Q: The target is a DUF4288 domain-containing protein from Neptunomonas: MNSLYRYLHVIAYQEQEGLPSVVKVSSADHSYEDAGTNVTCTASRYEFSDGAIICCTEESDDDENDALCAEYWLTYRVLEHPENVIEPAMKQFTNRCQQAFWLKMQAVSR

The starting antibody Fv, numbered sequentially along each chain, is: VH: EVQLQQSGAELVKPGASVKLSCTASGFSITHFDLHWVKQRPEQGLEWIGRIDPLDGDIRYDPKFQGKATITADTSSNSAYLQVSSLTSEDTAVYYCARSRPSGGPLDYWGQGTSVTVSS VL: DIQMTQTTSSLSASLGDRVTISCRASQDIENFLNWYQQKPDGTVKLLIYYANKLRSGVPSRFSGSGSGTDYSLTISNLEQEDVATYFCQQLEDEIGTFGGGTKLEIK

Computed backbone of the complex, before any changes:
């Protein structure tokens, strides 16, 4: 069983020392208008050396907000598992602070 | 102005299949996940699965795997649910709903389609 | 495999009352908890997401609270239009599980 934390740690810190490593990244801008609000959306696909494929979707509204923990939705989904299944297969954050905190807490609890 | 318009009520025989449609207006389905939810008479809501029409990623609740098939057609701005090998347990109202591609709640729901499996 | 429990299946209250509807998860769902209203005609609407965030356009007399495994929806100053069934839903994992619903009636 592989922890999703290991993959998200590699994505966040761009490290290549830890296995698995990222071998390909592709990103696309999928921004759109919804009910009169502009939504900034980026979808990124991370392919790992062990065959895992993880998609990260990031969204924010067009409200300009410089607050430290401004609303900013991030969702990581495992599109393709490696030989050993990744758990959990999905992780969501409602701002970048939640992601940073989660990564820190996962490291401590190991 | 965001709407999800579902197809009309169905009366079907056991053993048959039914294909339900959900057509979006006021938004493009390529920017959202489309979900299907089942509600049997006098009972609660059951999540069936969802599709991301942009990359074709589909997820089902395991108890609906093999029973339900979710598809989407971006050119018609529609999602579909096919329910196969119908039994009386499939008699229900079926809802479609959307969520943001980054996850989050089901923020708009269709009106529901009633399916009755007659014995 | 997260189970969502709404122990109260029906609730009767008077106009102007404050009511609280409870929802319990079988494990920590990290506030990824939504509340939906289903009117008697079957219409379903989102009220609250991420445990306590009010959806735009929903009256401020609705509020959500809770964390971990225990969550609540509170309706203050109950109005006739609030007659509905209320469902919680977790989306912490890929399989969005709903609670059994709580039917609210006005006495």
């Amino acid at each position: 069983m592989n922890s999703l934390y290991r993959y998200l740690h590699v994505i966040a810190y761009q490290e290549q020392e830890g296995l698995p490593s990222v071998v390909k990244v592709s990103s696309a801008d999928h921004s759109y208008e919804d009910a009169g609000t502009n939504v900034t959306c980026t979808a990124s696909r991370y392919e790992f050396s062990d065959g895992a494929i993880i998609c990260c979707t990031e969204e924010s509204d067009d409200d300009e907000n410089d607050a430290l923990c401004a609303e900013y939705w991030l969702t990581y989904r495992v599109l393709e598992h490696p030989e050993n299944v990744i758990e959990p297969a999905m992780k969501q954050f409602t701002n970048r602070c939640q992601q940073a905190f989660w990564l820190k807490m996962q490291a401590v609890s190991r | 102005e965001v709407q999800l318009q579902q197809s009309g009520a169905e009366l079907v025989k056991p053993g048959a299949s039914v294909k339900l449609s959900c057509t979006a207006s006021g938004f493009s389905i390529t920017h959202f996940d489309l979900h299907w939810v089942k509600q049997r008479p006098e009972q609660g809501l059951e999540w069936i699965g969802r599709i991301d029409p942009l990359d074709g990623d589909i997820r089902y609740d395991p108890k609906f795997q093999g029973k339900a098939t979710i598809t989407a057609d971006t050119s018609s701005n529609s999602a579909y649910l096919q329910v196969s090998s119908l039994t009386s347990e499939d008699t229900a109202v079926y809802y479609c709903a959307r969520s943001r591609p980054s996850g989050g709640p089901l923020d708009y729901w269709g009106q529901g389609t009633s399916v009755t499996v007659s014995s | 495999d997260i189970q969502m429990t709404q122990t109260t299946s029906s609730l009767s209250a008077s106009l102007g009352d404050r009511v609280t509807i409870s929802c319990r998860a079988s494990q920590d769902i990290e506030n990824f908890l939504n509340w939906y209203q289903q009117k008697p005609d079957g219409t379903v609407k989102l009220l609250i997401y991420y445990a306590n965030k009010l959806r735009s356009g929903v009256p401020s007399r609705f509020s959500g609270s809770g964390s971990g495994t225990d969550y609540s929806l509170t309706i203050s100053n109950l109005e006739q239009e609030d007659v509905a069934t209320y469902f919680c839903q977790q989306l912490e994992d890929e399989i969005g599980t709903f609670g059994g619903g709580t039917k609210l009636e006005i006495k």

A: All structures and outcomes here are computed predictions, not laboratory measurements.

Q: The first round makes heavy Pro101Leu, Ser102Ala and Gly103Lys in CDR-H3. Pro101 and Ser102 rest on target Thr57 and Glu59, with Ser102 hydrogen-bonding to Glu59, while Gly103 grazes Thr75 and Gln92. What's the predicted effect on binding?

A: Positive, so this becomes the baseline. Leu101 keeps the Thr57 contact, and Ala102 loses the Glu59 hydrogen bond but stays in place. Lys103 lies against target Trp73 and forms a salt bridge with Glu71, which may contribute.

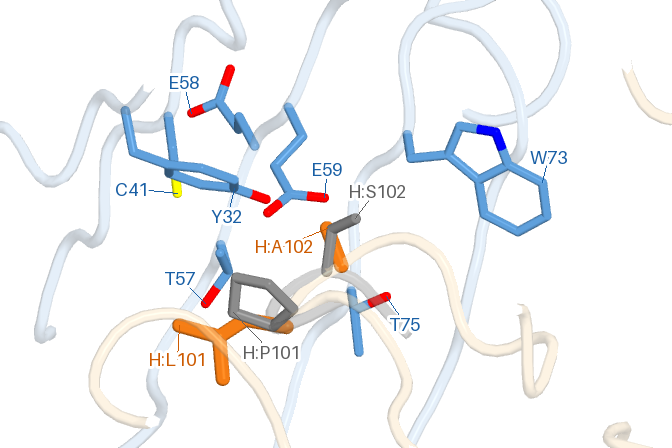
Heavy Ser102Ala and Pro101Leu near target Thr57, Glu59 and Trp73, with old side chains gray, new ones orange and target residues blue. Only one of the repeated predictions is pictured each time, with dashes for its possible hydrogen bonds; a bond that most other predictions lack is treated as absent in the text.

Q: Next come heavy Phe32Lys, Arg50Lys and Pro105Arg. Phe32 touches target Tyr32 and Asp34, Arg50 sits near the like-charged Arg77, and Pro105 brushes Trp73. Does predicted affinity go up or down?

A: Down. Lys32 bonds with target Tyr32 and Asp34, Lys50 has no steady partner and Arg105 adds little. Heavy Asp33 loses its salt bridge to target Arg77, and heavy His31 its hydrogen bond to target His30, perhaps outweighing the gains.

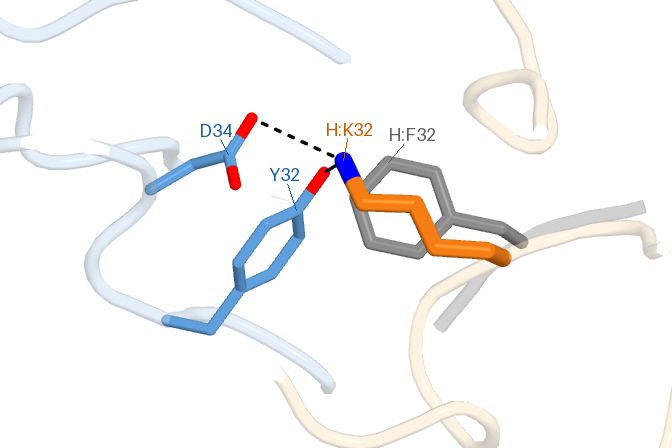
Heavy Phe32Lys beside target Tyr32 and Asp34.

Q: Take heavy Arg98Trp, Arg100Gly and Pro105Lys. Both arginines pair with target Asp34, Arg100 also with Asp61, and Pro105 skims Trp73. Is this variant predicted to bind less well than the baseline?

A: Yes, far less well, with no reliable placement on the target. Removing both positive charges from an acidic patch is a likely cause.

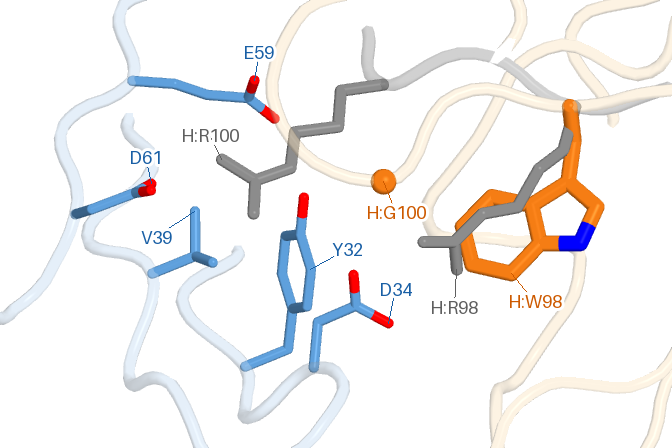
Heavy Arg100Gly and Arg98Trp overlaid on the baseline pose, near target Asp34, Glu59 and Asp61.

Q: Heavy Arg100Lys and Lys103Arg swap the residues bridging to target Asp34 and Asp61, and to Glu71, respectively. What's the expected effect?

A: Strongly negative, and the pose is uncertain. Both charges survive, so side-chain shape may matter: arginine's flat tip can hydrogen-bond in more directions than lysine's.

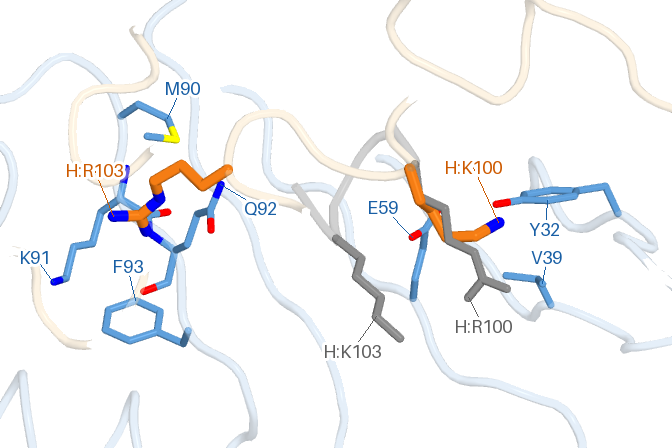
Heavy Arg100Lys and Lys103Arg overlaid on the baseline pose, near target Glu59 and Gln92.

Q: How about heavy Ala102Gly and Gly104Tyr with light Tyr49Phe? Ala102 nestles against target Thr57, Glu59 and Trp73, Gly104 grazes Trp73 and Gln92, and framework Tyr49 touches Trp73. Up or down?

A: Sharply down in the prediction, with no dependable pose. Glycine may loosen the loop, or tyrosine may crowd it.

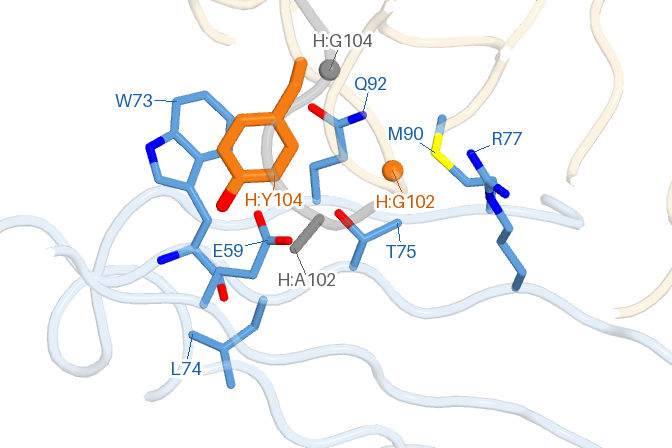
Heavy Ala102Gly and Gly104Tyr overlaid on the baseline pose, near target Trp73 and Gln92.

Q: Now heavy Arg98Lys with light Phe32Leu and Glu94Val. Arg98 pairs with target Asp34, Phe32 covers Gln92 and Thr94, and Glu94 touches Met90. Is predicted binding weaker?

A: Yes, much weaker, and no clear complex emerges. Leucine offers less flat surface than phenylalanine, though any of these substitutions could be responsible.

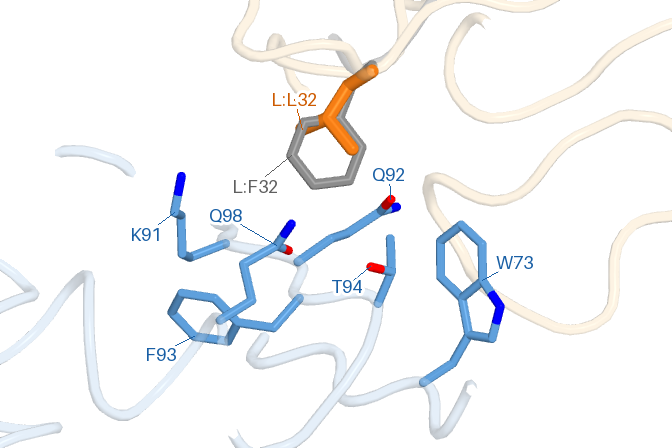
Light Phe32Leu overlaid on the baseline pose, near target Gln92 and Thr94.

Q: Heavy Arg98Phe and Arg100Leu replace the arginines facing target Asp34 and Asp61. What's the modelled effect?

A: Very negative, with no trustworthy pose. Hydrophobic side chains presumably leave those carboxylates without partners.

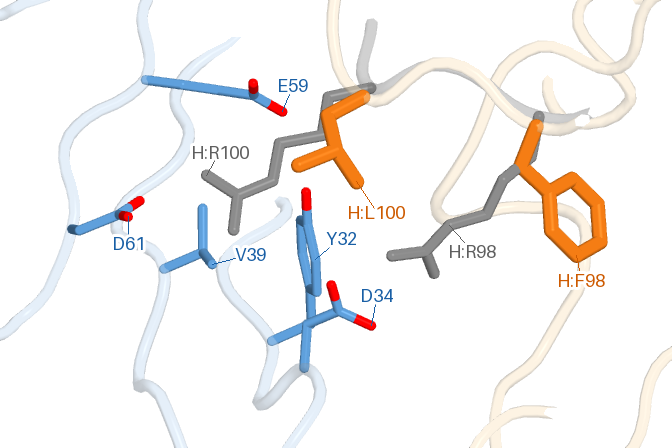
Heavy Arg100Leu and Arg98Phe overlaid on the baseline pose, near target Asp34 and Asp61.

Q: Consider heavy Arg50Asp and Arg100Asn. Arg50 neighbors target Arg77, while Arg100 bridges Asp34 and Asp61. Which way does predicted affinity move?

A: Far down, leaving the placement unresolved. Aspartate could in principle suit Arg77, but short, neutral asparagine probably cannot stand in for Arg100.

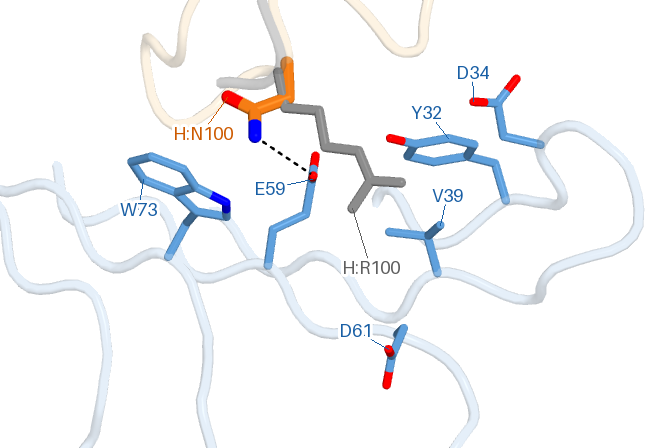
Heavy Arg100Asn near target Asp34, Glu59 and Asp61.

Q: Heavy Phe32Gly, Arg98Lys and Arg100Phe all alter residues touching target Asp34, and Phe32 also meets target Tyr32. Should this bind less well?

A: Yes, far less well by prediction, without a settled pose. Losing ring packing and arginine contacts together may undo this patch.

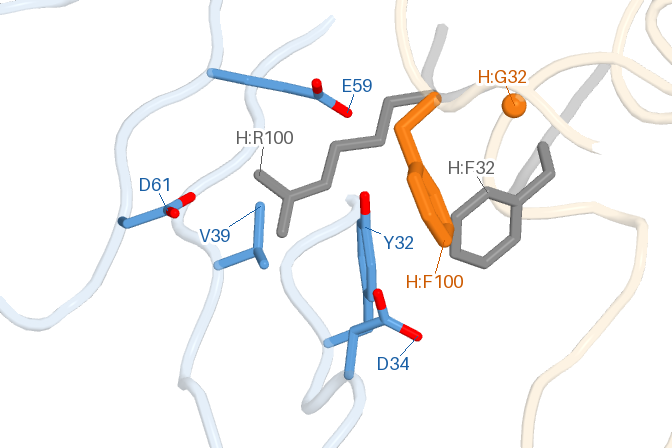
Heavy Arg100Phe and Phe32Gly overlaid on the baseline pose, near target Tyr32 and Asp34.

Q: What's the predicted effect of heavy His31Tyr and Lys103Pro? His31 contacts target Tyr32 and the His30 backbone, and Lys103 contacts Glu71 and Trp73.

A: Strongly negative, with the docking uncertain. Proline removes the charge and restricts the backbone, possibly distorting CDR-H3.

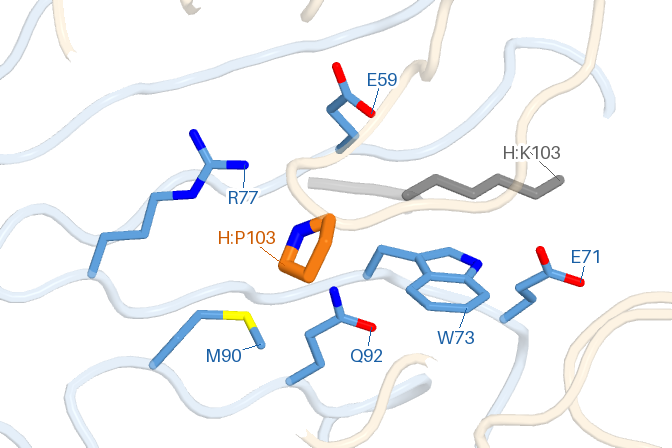
Heavy Lys103Pro overlaid on the baseline pose, near target Glu71 and Trp73.

Q: Next are heavy Phe27Gly and Arg98Ser with light Tyr50Ile. Phe27 brushes target Asp34, Arg98 pairs with it, and Tyr50 touches Thr94 and hydrogen-bonds to Gln98. Up or down?

A: Steeply down, the prediction says, and it finds no convincing pose. Serine cannot form the salt bridge, nor isoleucine the hydrogen bond, so both chains may lose their hold.

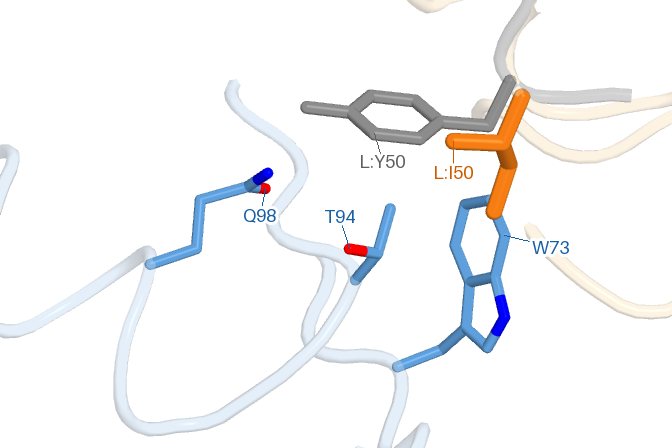
Light Tyr50Ile overlaid on the baseline pose, near target Thr94 and Gln98.

Q: Take heavy Leu101Tyr with light Tyr50Thr. Leu101 rests on target Thr57, and Tyr50 meets Thr94 and Gln98. Is predicted binding poorer?

A: Yes, and the pose shifts. Tyr101 moves onto target Glu59 and Trp73, while Thr50 touches Trp73 and Thr94 but misses Gln98. The heavy His31 and Asp33 bonds to target His30 and Arg77 disappear, a cost the new contacts apparently don't repay.

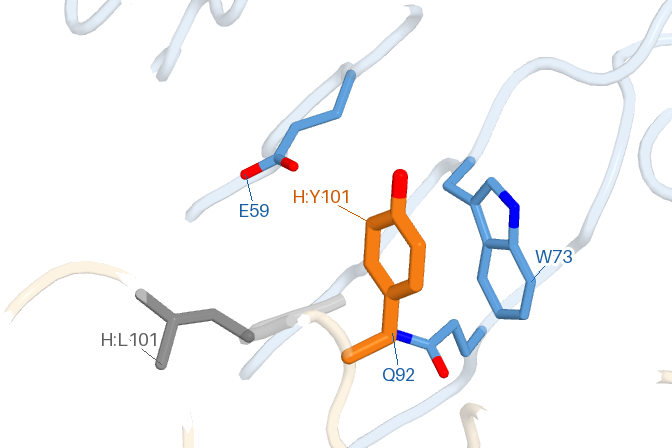
Heavy Leu101Tyr near target Glu59, Trp73 and Gln92, with the old binder overlaid on the new pose.

Q: Now heavy Gly104Asn with light Phe32Trp and Lys53Arg. Gly104 skims target Trp73 and Gln92, Phe32 covers Gln92 and Thr94, and Lys53 hardly reaches Glu71. What's the expected effect?

A: Positive, making this the baseline. Asn104 hydrogen-bonds to target Gln92, and the larger Trp32 ring extends to Trp73. Arg53 hydrogen-bonds to Thr94 and takes over the Glu71 salt bridge from heavy Lys103. Fuller coverage of this strand and its neighbors probably helps.

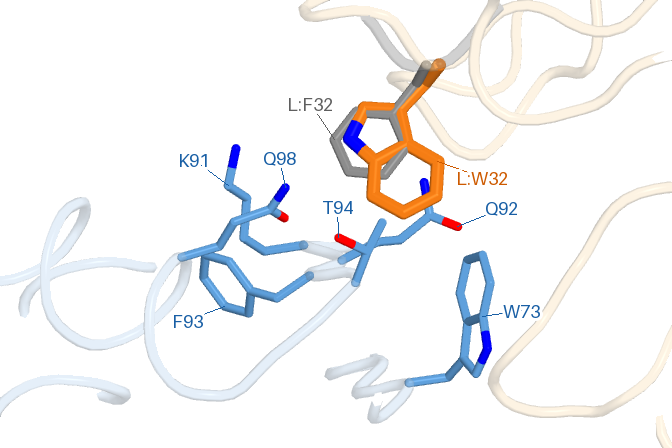
Light Phe32Trp near target Trp73, Gln92 and Thr94.

Q: Consider heavy Arg100Asn, Ala102Ile and Lys103Ile. Arg100 now bridges target Glu59 and Asp61, Ala102 grazes Thr75, and Lys103 has no steady partner. Does predicted affinity rise or fall?

A: It falls a long way, with no reliable pose. Lost salt bridges are a plausible cause, and branched isoleucines may also crowd the loop.

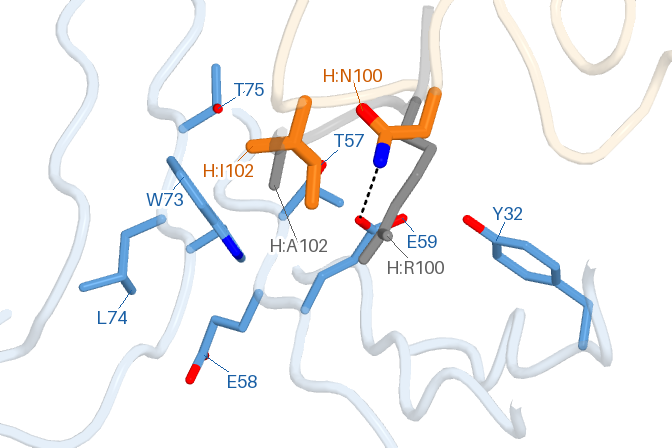
Heavy Ala102Ile and Arg100Asn near target Thr57, Glu59 and Thr75.

Q: In heavy Pro53Leu and Arg100Ser with light Leu91Thr, only Arg100 has steady contacts, including target Glu59 and Asp61. Is this expected to bind less well?

A: Yes, far less well, and its placement is unclear. Serine is probably too short and lacks the charge, though the other substitutions could alter loop shape.

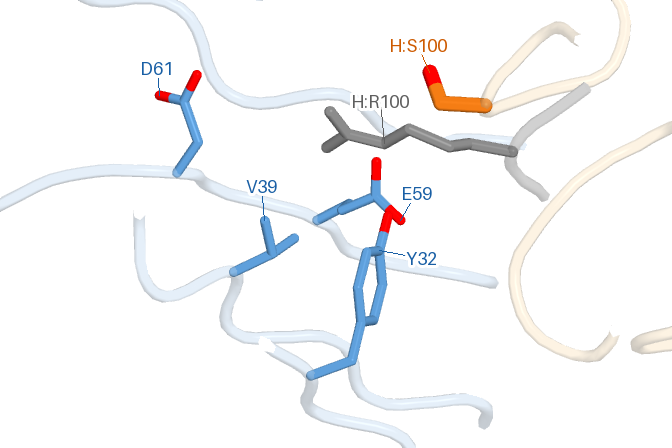
Heavy Arg100Ser near target Glu59 and Asp61.

Q: What about heavy Arg100Asp with light Tyr50Leu and Leu91Ile? Arg100 pairs with target Glu59 and Asp61, Tyr50 meets Thr94 and Gln98, and Leu91 has no firm contact.

A: The predicted effect is strongly negative, with no credible pose. Aspartate would likely repel the acidic patch, and leucine cannot hydrogen-bond to Gln98.

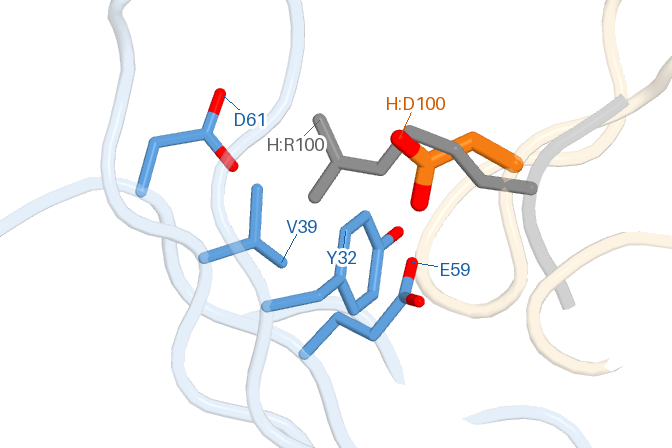
Heavy Arg100Asp overlaid on the baseline pose, near target Glu59 and Asp61.

Q: Take heavy Asp55Phe with light Glu94Asp. Asp55, in CDR-H2, has no steady partner, and Glu94, in CDR-L3, touches target Met90. Up or down?

A: Up, by prediction, so both are carried forward. Phe55 settles against target Ala43, Ser44, Cys55 and Leu79, a largely nonpolar surface that should suit a ring. Asp94 keeps Met90 and forms a salt bridge with target Arg77, as does heavy Asp52. Light Arg53 loses its hydrogen bond to target Thr94, but the gains seem to outweigh that.

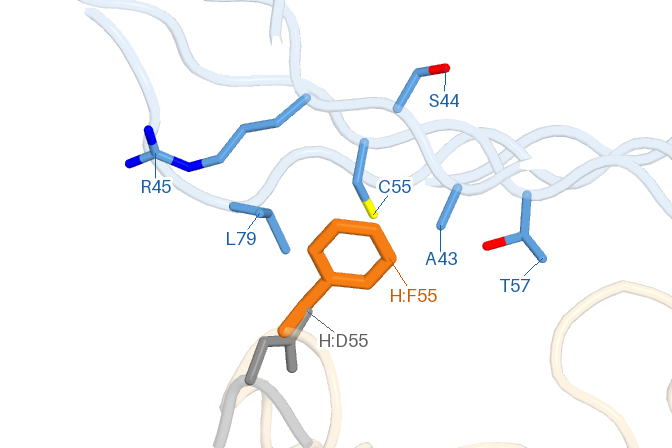
Heavy Asp55Phe near target Ala43, Ser44, Cys55 and Leu79.

Q: Which design is best overall?

A: This last one, predicted to bind far better than the start, with a confident interface. It carries heavy Asp55Phe, Pro101Leu, Ser102Ala, Gly103Lys and Gly104Asn, plus light Phe32Trp, Lys53Arg and Glu94Asp.

Its sequence is: VH: EVQLQQSGAELVKPGASVKLSCTASGFSITHFDLHWVKQRPEQGLEWIGRIDPLFGDIRYDPKFQGKATITADTSSNSAYLQVSSLTSEDTAVYYCARSRLAKNPLDYWGQGTSVTVSS VL: DIQMTQTTSSLSASLGDRVTISCRASQDIENWLNWYQQKPDGTVKLLIYYANRLRSGVPSRFSGSGSGTDYSLTISNLEQEDVATYFCQQLEDDIGTFGGGTKLEIK

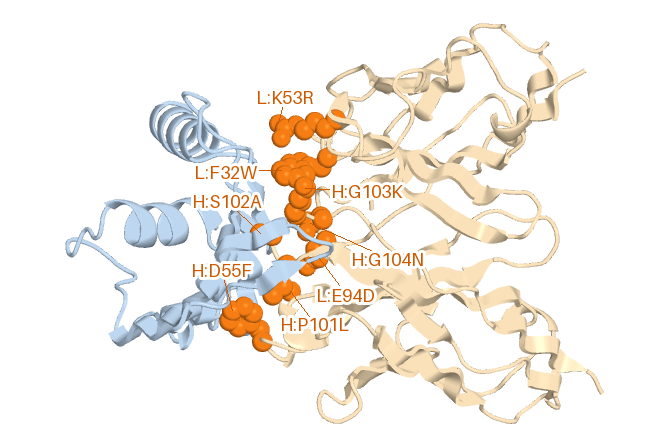
The final complex, with the target pale blue, the binder pale orange and side chains differing from the start as orange spheres.

Q: What does this target want from a binder?

A: Every round combines substitutions, so individual roles are inferred. The predictions favor arginines at heavy 98 and 100, facing target Asp34, Glu59 and Asp61, and light Arg53 facing Glu71. Target Arg77 calls for acids, supplied by heavy Asp33 and Asp52 and light Asp94.

They also favor rings on the target's strands: heavy Phe32 against Tyr32, heavy Phe55 by Leu79, light Trp32 across Trp73 and Gln92, and light Tyr50 on Thr94, its hydroxyl reaching Gln98. In CDR-H3, a small Ala102 fits between target Thr57 and Trp73, and a polar Asn104 suits Gln92.

Above all, they argue against replacing heavy Arg98 or Arg100, even with lysine, trading light Tyr50 for a nonaromatic residue, or disturbing the heavy His31 and Asp33 bonds to target His30 and Arg77.